# Fitting a nanobody to a FeoA domain

How can a binder cover a largely nonpolar patch of helix and strand without stranding the polar groups within it? Burying hydrophobic side chains is favorable, but any backbone amide or carbonyl buried with them needs a partner to replace water. Here a nanobody (VHH) faces that problem on a FeoA domain-containing protein from Proteinivoraceae.

Target sequence: MFLSDCKRGDKVEIVDITDNWGRTVVIPFGIVKGSKVICQAVIPNGPVVIKKGQGTIALGYPLASKILVKRRWG

Starting nanobody: QVQLQESGGGLVQAGGSLRLSCAASGRTFSDSWLGWYRQAPGKERELVATILSNGMTYYADSVRGRFTIARDNAKNTVYLQMNSLNPEDTAVYYCNAGLQRGLIIVIDGYWGQGTQVTVSS

Modelled complex:
């Protein structure tokens, strides 16, 4: 599923970022393949807010809709 | 809205140096992450270097040791010092920025118009 499809409270792992600009722009903030994040807020067709560690990151829909994720337990 | 203006591009011989500047209007950089990206003809835009609001830096492997990113918040300017240039560094270089305040990061980006760097052998 894409990150834009997640729901509040979903624990997900980044599988791929399918856009080259998106892949590179998020690297400095620790968002890469294998990153584990929690979806905190999802606005339909709008921004996705994720928590990674102590940090909070707001991602615009065009970027969030190109980030592939999988649900994780544990 | 923030407008970004790149400058400092041009034609340079292989082994030479250039210093790119990215200046902002309408907002201070003190609460921003800033980055340089480049796009060669027929290729995707790629990361070159990023500097975070706390001063941490990130470099692409292809430029590590040759390029240095620095910020001057008093002048609302980010610099990219490019040394030991080779023809593969030929590209349009773009400046990019976004909000970074405390533990909150926004990635919706502010982009400059680009500056051409051409390295001849």
């Amino acid at each position: 599923m894409f990150l834009s499809d997640c729901k509040r409270g979903d624990k997900v792992e980044i599988v791929d970022i399918t856009d080259n600009w998106g892949r590179t722009v998020v690297i400095p903030f620790g968002i890469v393949k294998g990153s584990k994040v929690i979806c905190q807020a999802v606005i339909p067709n709008g921004p996705v807010v994720i928590k990674k560690g102590q940090g909070t990151i707001a991602l615009g829909y065009p970027l969030a809709s190109k980030i592939l994720v999988k649900r994780r337990w544990g | 809205q923030v407008q970004l203006q790149e400058s400092g591009g041009g034609l340079v011989q292989a082994g030479g140096s250039l210093r790119l500047s990215c200046a902002a209007s309408g907002r201070t950089f003190s609460d921003s992450w800033l980055g340089w990206y480049r796009q060669a003809p027929g290729k995707e835009r790629e990361l070159v270097a990023t500097i975070l609001s706390n001063g941490m830096t990130y470099y692409a492997d292809s430029v590590r040791g040759r390029f240095t990113i620095a910020r001057d918040n008093a002048k609302n300017t980010v610099y990219l010092q490019m040394n030991s240039l080779n023809p593969e560094d030929t590209a349009v270089y773009y400046c990019n920025a976004g909000l970074q305040r405390g533990l909150i990061i926004v990635i919706d980006g502010y982009w400059g118009q680009g500056t051409q760097v051409t390295v001849s052998s």

All structures and outcomes come from a prediction model, so real binding may differ. Numbering runs sequentially along each chain, without an antibody scheme. The starting nanobody, which has no reliably modelled pose, serves as the current lead until a design improves on it.

## L52I/Q100S/L103K

What comes of L52I in CDR2 with Q100S/L103K in CDR3? Predicted affinity is lower. Neither version settles on the target, so contacts cannot explain the difference. The starting sequence remains the current lead.

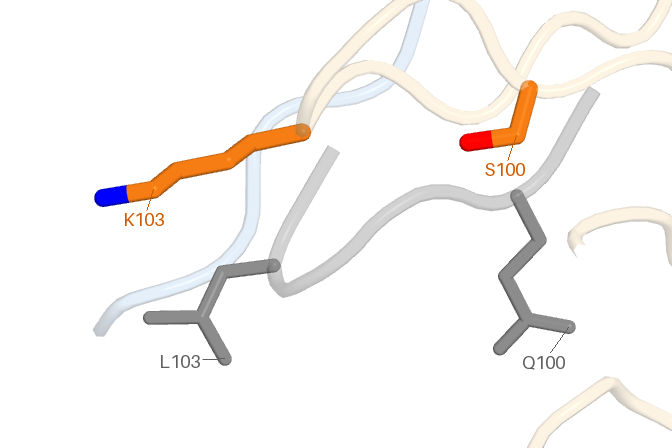
L103K and Q100S, with the old binder laid onto the new pose and no target residue near enough to draw; close-ups show old side chains in gray, new ones in orange and target residues in blue. Dashes in these pictures mark polar contacts in a single prediction; the text counts only contacts that most of the models share.

## Y58K/L103T/I104M

How does the nanobody respond to Y58K in CDR2 with L103T/I104M in CDR3? Predicted affinity rises, and a defined pose appears. Binder T103 forms a backbone hydrogen bond with target T56, binder M104 grazes target T56 and A58, and binder K58 brushes target P28.

Threonine favors extended backbones, which may help CDR3 lie along the target's strand, though no substitution can be credited alone. All three are carried forward.

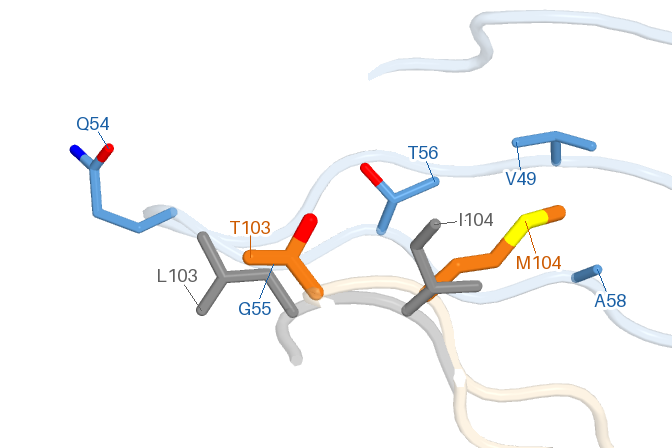
L103T and I104M beside target V49, Q54, G55, T56 and A58.

## L52D/T103D/M104I

Now consider L52D in CDR2 and T103D/M104I in CDR3: what happens? Predicted affinity falls sharply. With no reliable pose, the light touch of binder L52 on target F29 disappears, as do the strand contacts of binder 103 and 104. Aspartate is costly to bury and poor at forming strands, so either new charge could be responsible. The current lead stays.

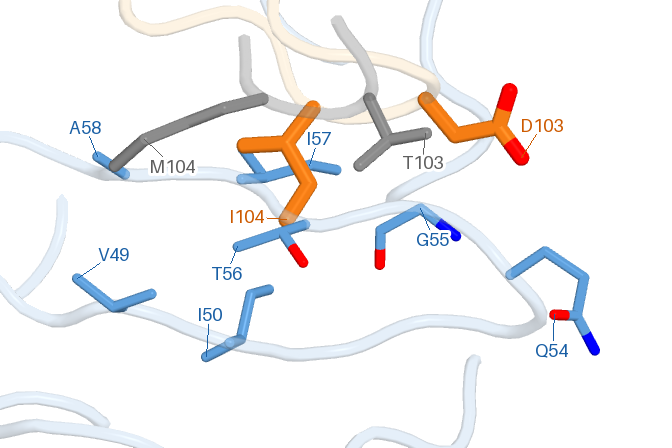
T103D and M104I laid onto the earlier pose, near target Q54 through A58.

## L52F/I107A/G109P

What is the effect of L52F in CDR2 with I107A/G109P in CDR3? Predicted affinity is higher. Binder F52 packs against target P28 and F29, where leucine only grazed F29. Binder A107 retains packing on target F29 and backbone pairing with A58, but gives up contacts with L59 and G60. Binder P109 rests on target V25, where glycine had no stable contact.

Elsewhere, binder Y37 trades packing on target V25 for a hydrogen bond to the T24 backbone, binder R45 loses its bond to T24, and binder K58 packs on target P28. Broader nonpolar coverage and a stiffer loop plausibly contribute. This becomes the current lead.

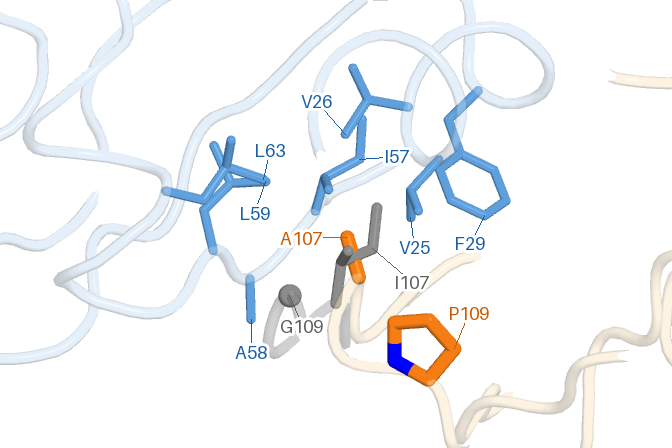
I107A and G109P among target V25, F29, A58, L59 and neighbors.

## F52Y/T103S/A107V

How do three conservative substitutions, F52Y in CDR2 and T103S/A107V in CDR3, fare? Predicted affinity is much lower. Binder Y52 stays on target F29 but swaps packing on P28 for a hydrogen bond to its backbone. Binder V107 adds packing on target L59 and L63. However, binder S103 loses the backbone pairing with target T56, and binder Y37 loses its bond to target T24. The new contacts apparently do not repay the losses, and the design is dropped.

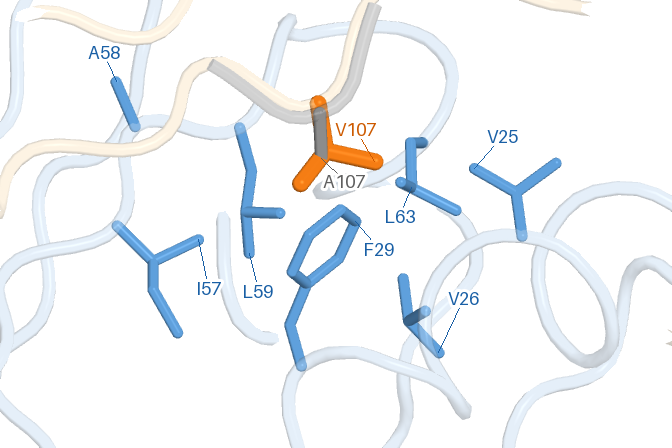
A107V near target F29, A58, L59 and L63.

## W33F/M104S/I105Y

What follows from W33F in CDR1 with M104S/I105Y in CDR3? Predicted affinity is about the same. Binder F33 packs on target F29 as tryptophan did, and binder S104 hydrogen-bonds to target T56 instead of packing on it. Binder Y105 keeps the backbone pairing and the F29 contact but loses target I57.

Binder T103 gains a bond to the target Q54 backbone, while binder K58 and A107 stop packing on target P28 and F29, respectively. Gains and losses may cancel, and the current lead is kept.

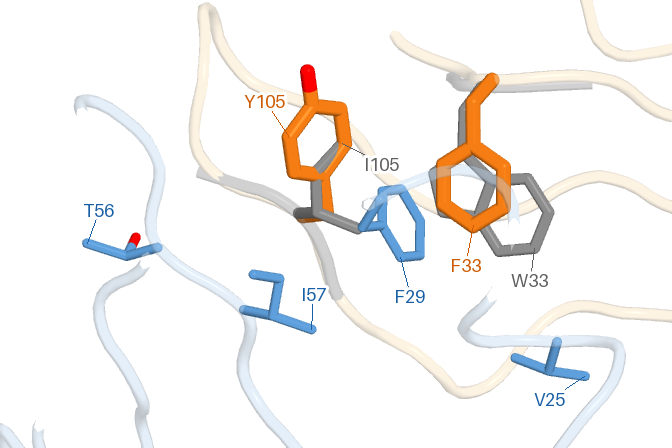
I105Y and W33F with target V25, F29, T56 and I57.

## N54S

Does N54S in CDR2 make a difference? Predicted affinity is essentially unchanged. Neither small polar residue makes lasting contact with the target, which probably explains the tolerance. The current lead keeps N54.

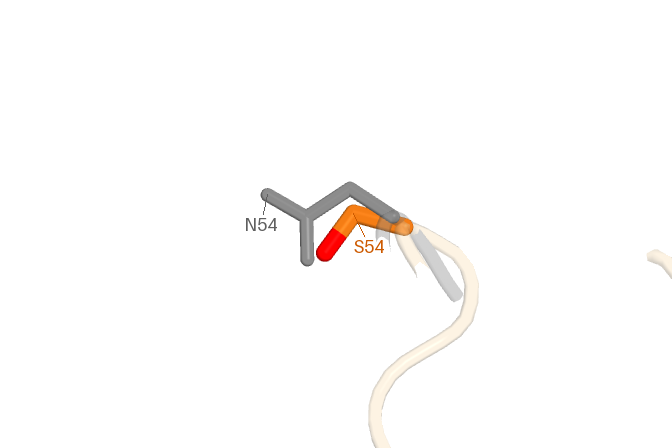
N54S, with no target residue close enough to draw.

## K58D/T103N/I105M

What happens with K58D in CDR2 and T103N/I105M in CDR3? Predicted affinity falls steeply, and the pose becomes unreliable. Binder K58 had packed on target P28 and hydrogen-bonded to its backbone; aspartate is shorter and cannot donate that bond. Binder T103 and I105 had paired with the target strand, with I105 also packing on target F29 and I57. Replacing both of these β-branched residues may weaken the extended conformation. None of the three is kept.

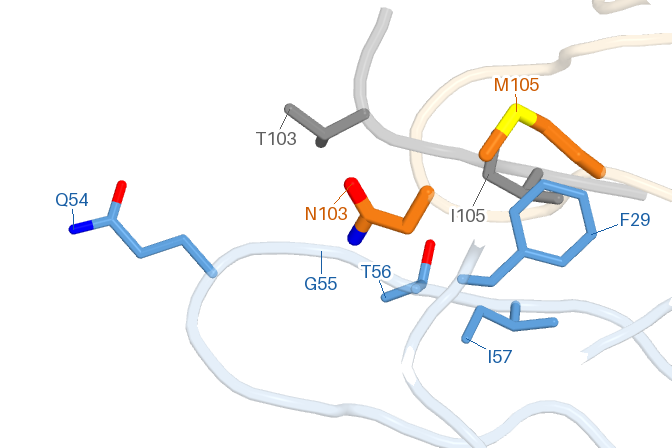
I105M and T103N laid onto the earlier pose, beside target F29 and Q54 through I57.

## F52I

What does F52I in CDR2 do on its own? Predicted affinity is far lower. Isoleucine only skims target F29, where phenylalanine covered both P28 and F29. The pose shifts, costing binder T103 its pairing with target T56 and binder A107 its packing on F29. Hydrophobicity alone seems insufficient here, so F52 stays.

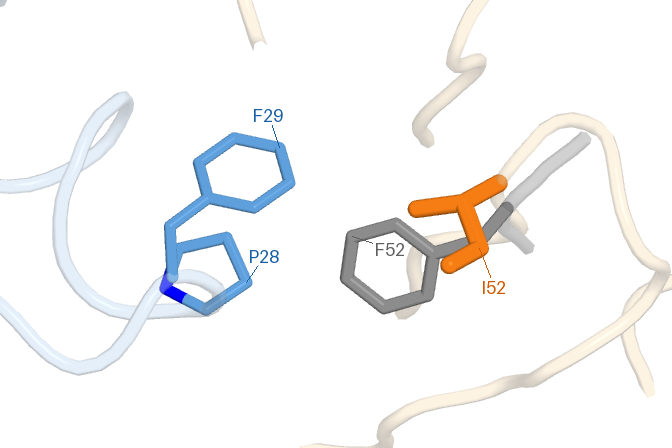
F52I beside target P28 and F29.

## V106L

How does V106L in CDR3 turn out? Predicted affinity falls a long way, and no dependable pose remains. Valine made only slight contact with target A58, too little to explain the result. Leucine's branching may fit this spot poorly. The current lead is unchanged.

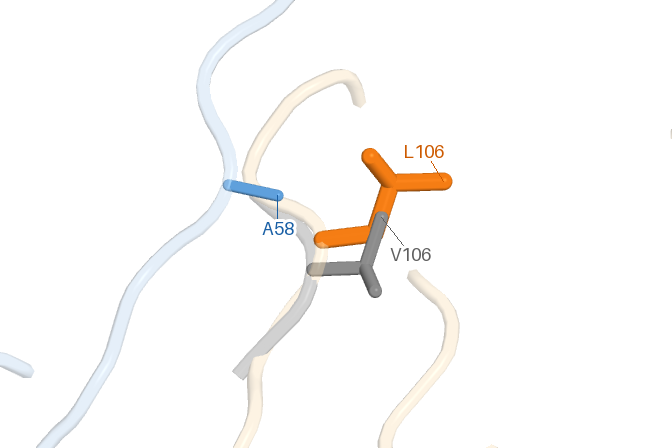
V106L next to target A58.

## F52L/T103F/A107G

What results from F52L in CDR2 with T103F/A107G in CDR3? Predicted affinity is much lower, with no settled pose. The design removes the ring that covered target P28 and F29, puts bulk where the binder paired with target T56, and deletes the methyl group that packed on F29. Glycine may also loosen the pairing with target A58. These effects cannot be separated, and the design is set aside.

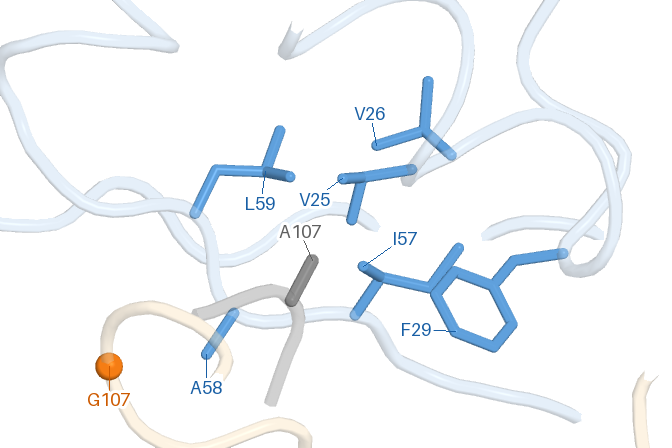
A107G laid onto the earlier pose, near target V25, F29, A58 and L59.

## W33Y/K58R/T103I

Take W33Y, K58R and T103I, one in each CDR: what is the outcome? Predicted affinity falls heavily, and the model no longer places the binder reliably. The original residues contacted target F29, P28 and T56, respectively. The replacements preserve aromaticity, charge and β-branching, so finer details of shape or polarity presumably matter at one or more positions. The current lead holds.

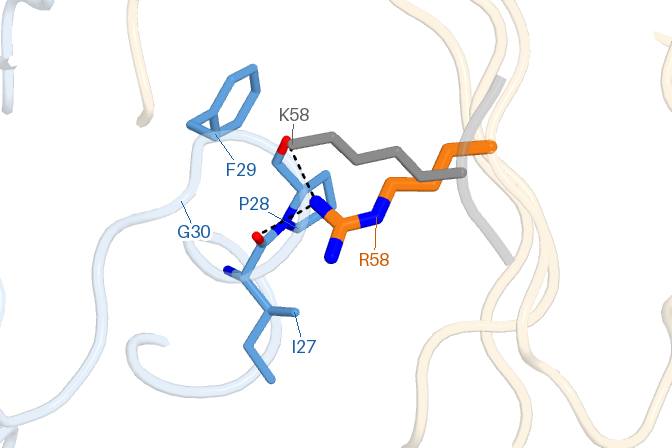
K58R near target I27, P28, F29 and G30.

## S32L

What does S32L in CDR1 bring? Predicted affinity rises. Neither serine nor leucine contacts the target consistently, yet binder E44 gains a hydrogen bond to target N20, and binder D108 gains one to the target G60 backbone. The effect is probably indirect, perhaps through loop positioning. L32 joins the current lead.

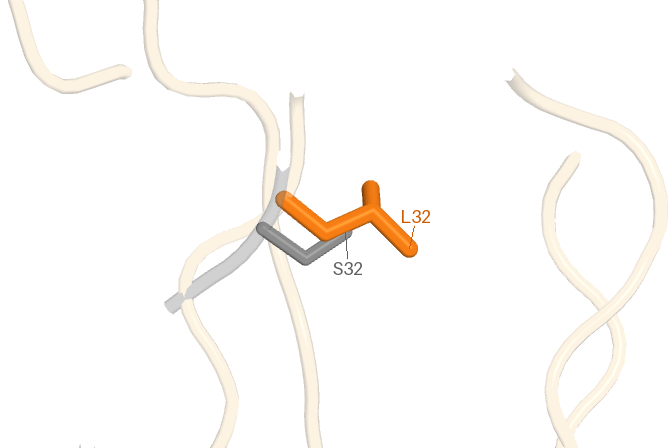
S32L, with no target residue within drawing range.

## F52L

How does F52L in CDR2 fare alone? Predicted affinity is far lower. Leucine packs on target F29 but leaves P28, and binder D108 loses its bond to target G60. Together with F52I, this suggests that a flat ring spans the target's proline and phenylalanine better than a branched aliphatic chain. F52 is retained.

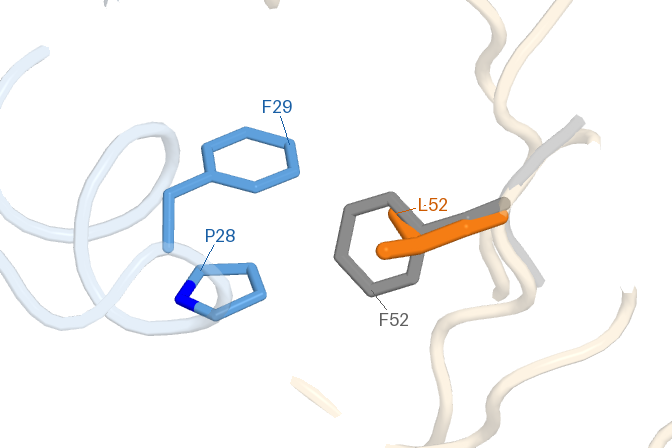
F52L with target P28 and F29.

## P109T

What is the consequence of P109T in CDR3? Predicted affinity falls sharply. Both residues pack on target V25, so the contacts offer no explanation. Proline's restricted backbone may hold the end of the loop in a useful shape. The current lead keeps it.

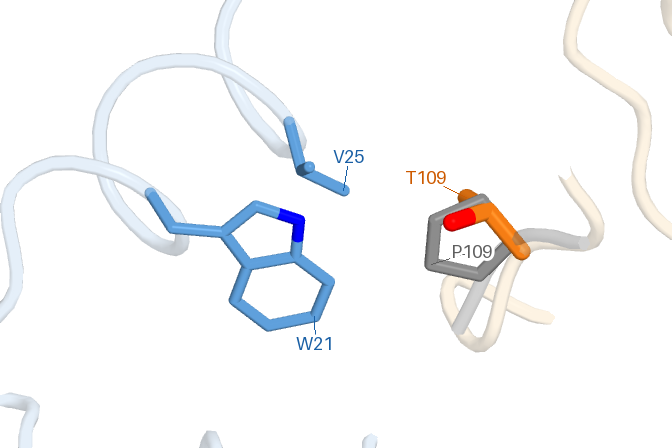
P109T beside target W21 and V25.

## V106W

How does the design respond to V106W in CDR3? Predicted affinity is higher. Tryptophan packs on target A58, which valine only grazed, and binder M104 now packs there too. Since leucine fared badly here in an earlier background, size alone is an unlikely explanation; the flat indole may lie especially well over the small alanine. W106 is carried forward.

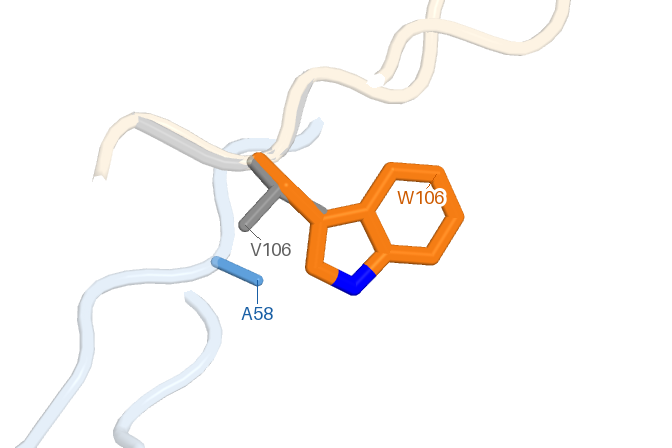
V106W next to target A58.

## What this target wants

The best design overall carries S32L/L52F/Y58K/L103T/I104M/V106W/I107A/G109P. Its interface is confidently modelled, and its predicted affinity is far higher than at the start.

Final nanobody: QVQLQESGGGLVQAGGSLRLSCAASGRTFSDLWLGWYRQAPGKERELVATIFSNGMTKYADSVRGRFTIARDNAKNTVYLQMNSLNPEDTAVYYCNAGLQRGTMIWADPYWGQGTQVTVSS

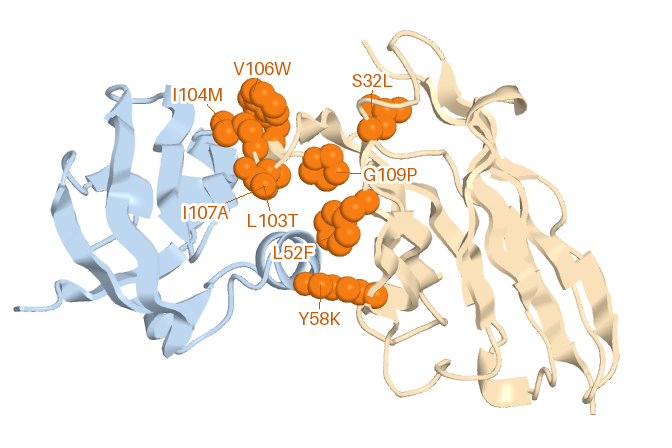
The final complex, with the target pale blue, the binder pale orange and side chains that differ from the start as orange spheres.

The predictions favor an extended CDR3 whose backbone, at binder 103, 105 and 107, pairs with target T56 and A58. Threonine, isoleucine and alanine serve at these positions, although none is tested alone. Beside them, tryptophan at binder 106 and methionine at 104 cover target A58, D108 bonds to the target G60 backbone, and proline at 109 rests on target V25.

They also favor nonpolar cover for target P28 and F29, with the clearest evidence for phenylalanine at binder 52. An aromatic at binder 33 helps cover F29, while lysine at binder 58 packs on P28 and bonds to its backbone. Binder framework residues Y37, E44, R45 and L47 meet the target's helical surface, and leucine at binder 32 appears to help indirectly.

The models disfavor leucine or isoleucine at binder 52, leucine at 106 and threonine at 109. More tentatively, they argue against aspartate near target P28 and F29, and against replacing binder T103, since every design that does so has far lower predicted affinity, though always alongside other substitutions.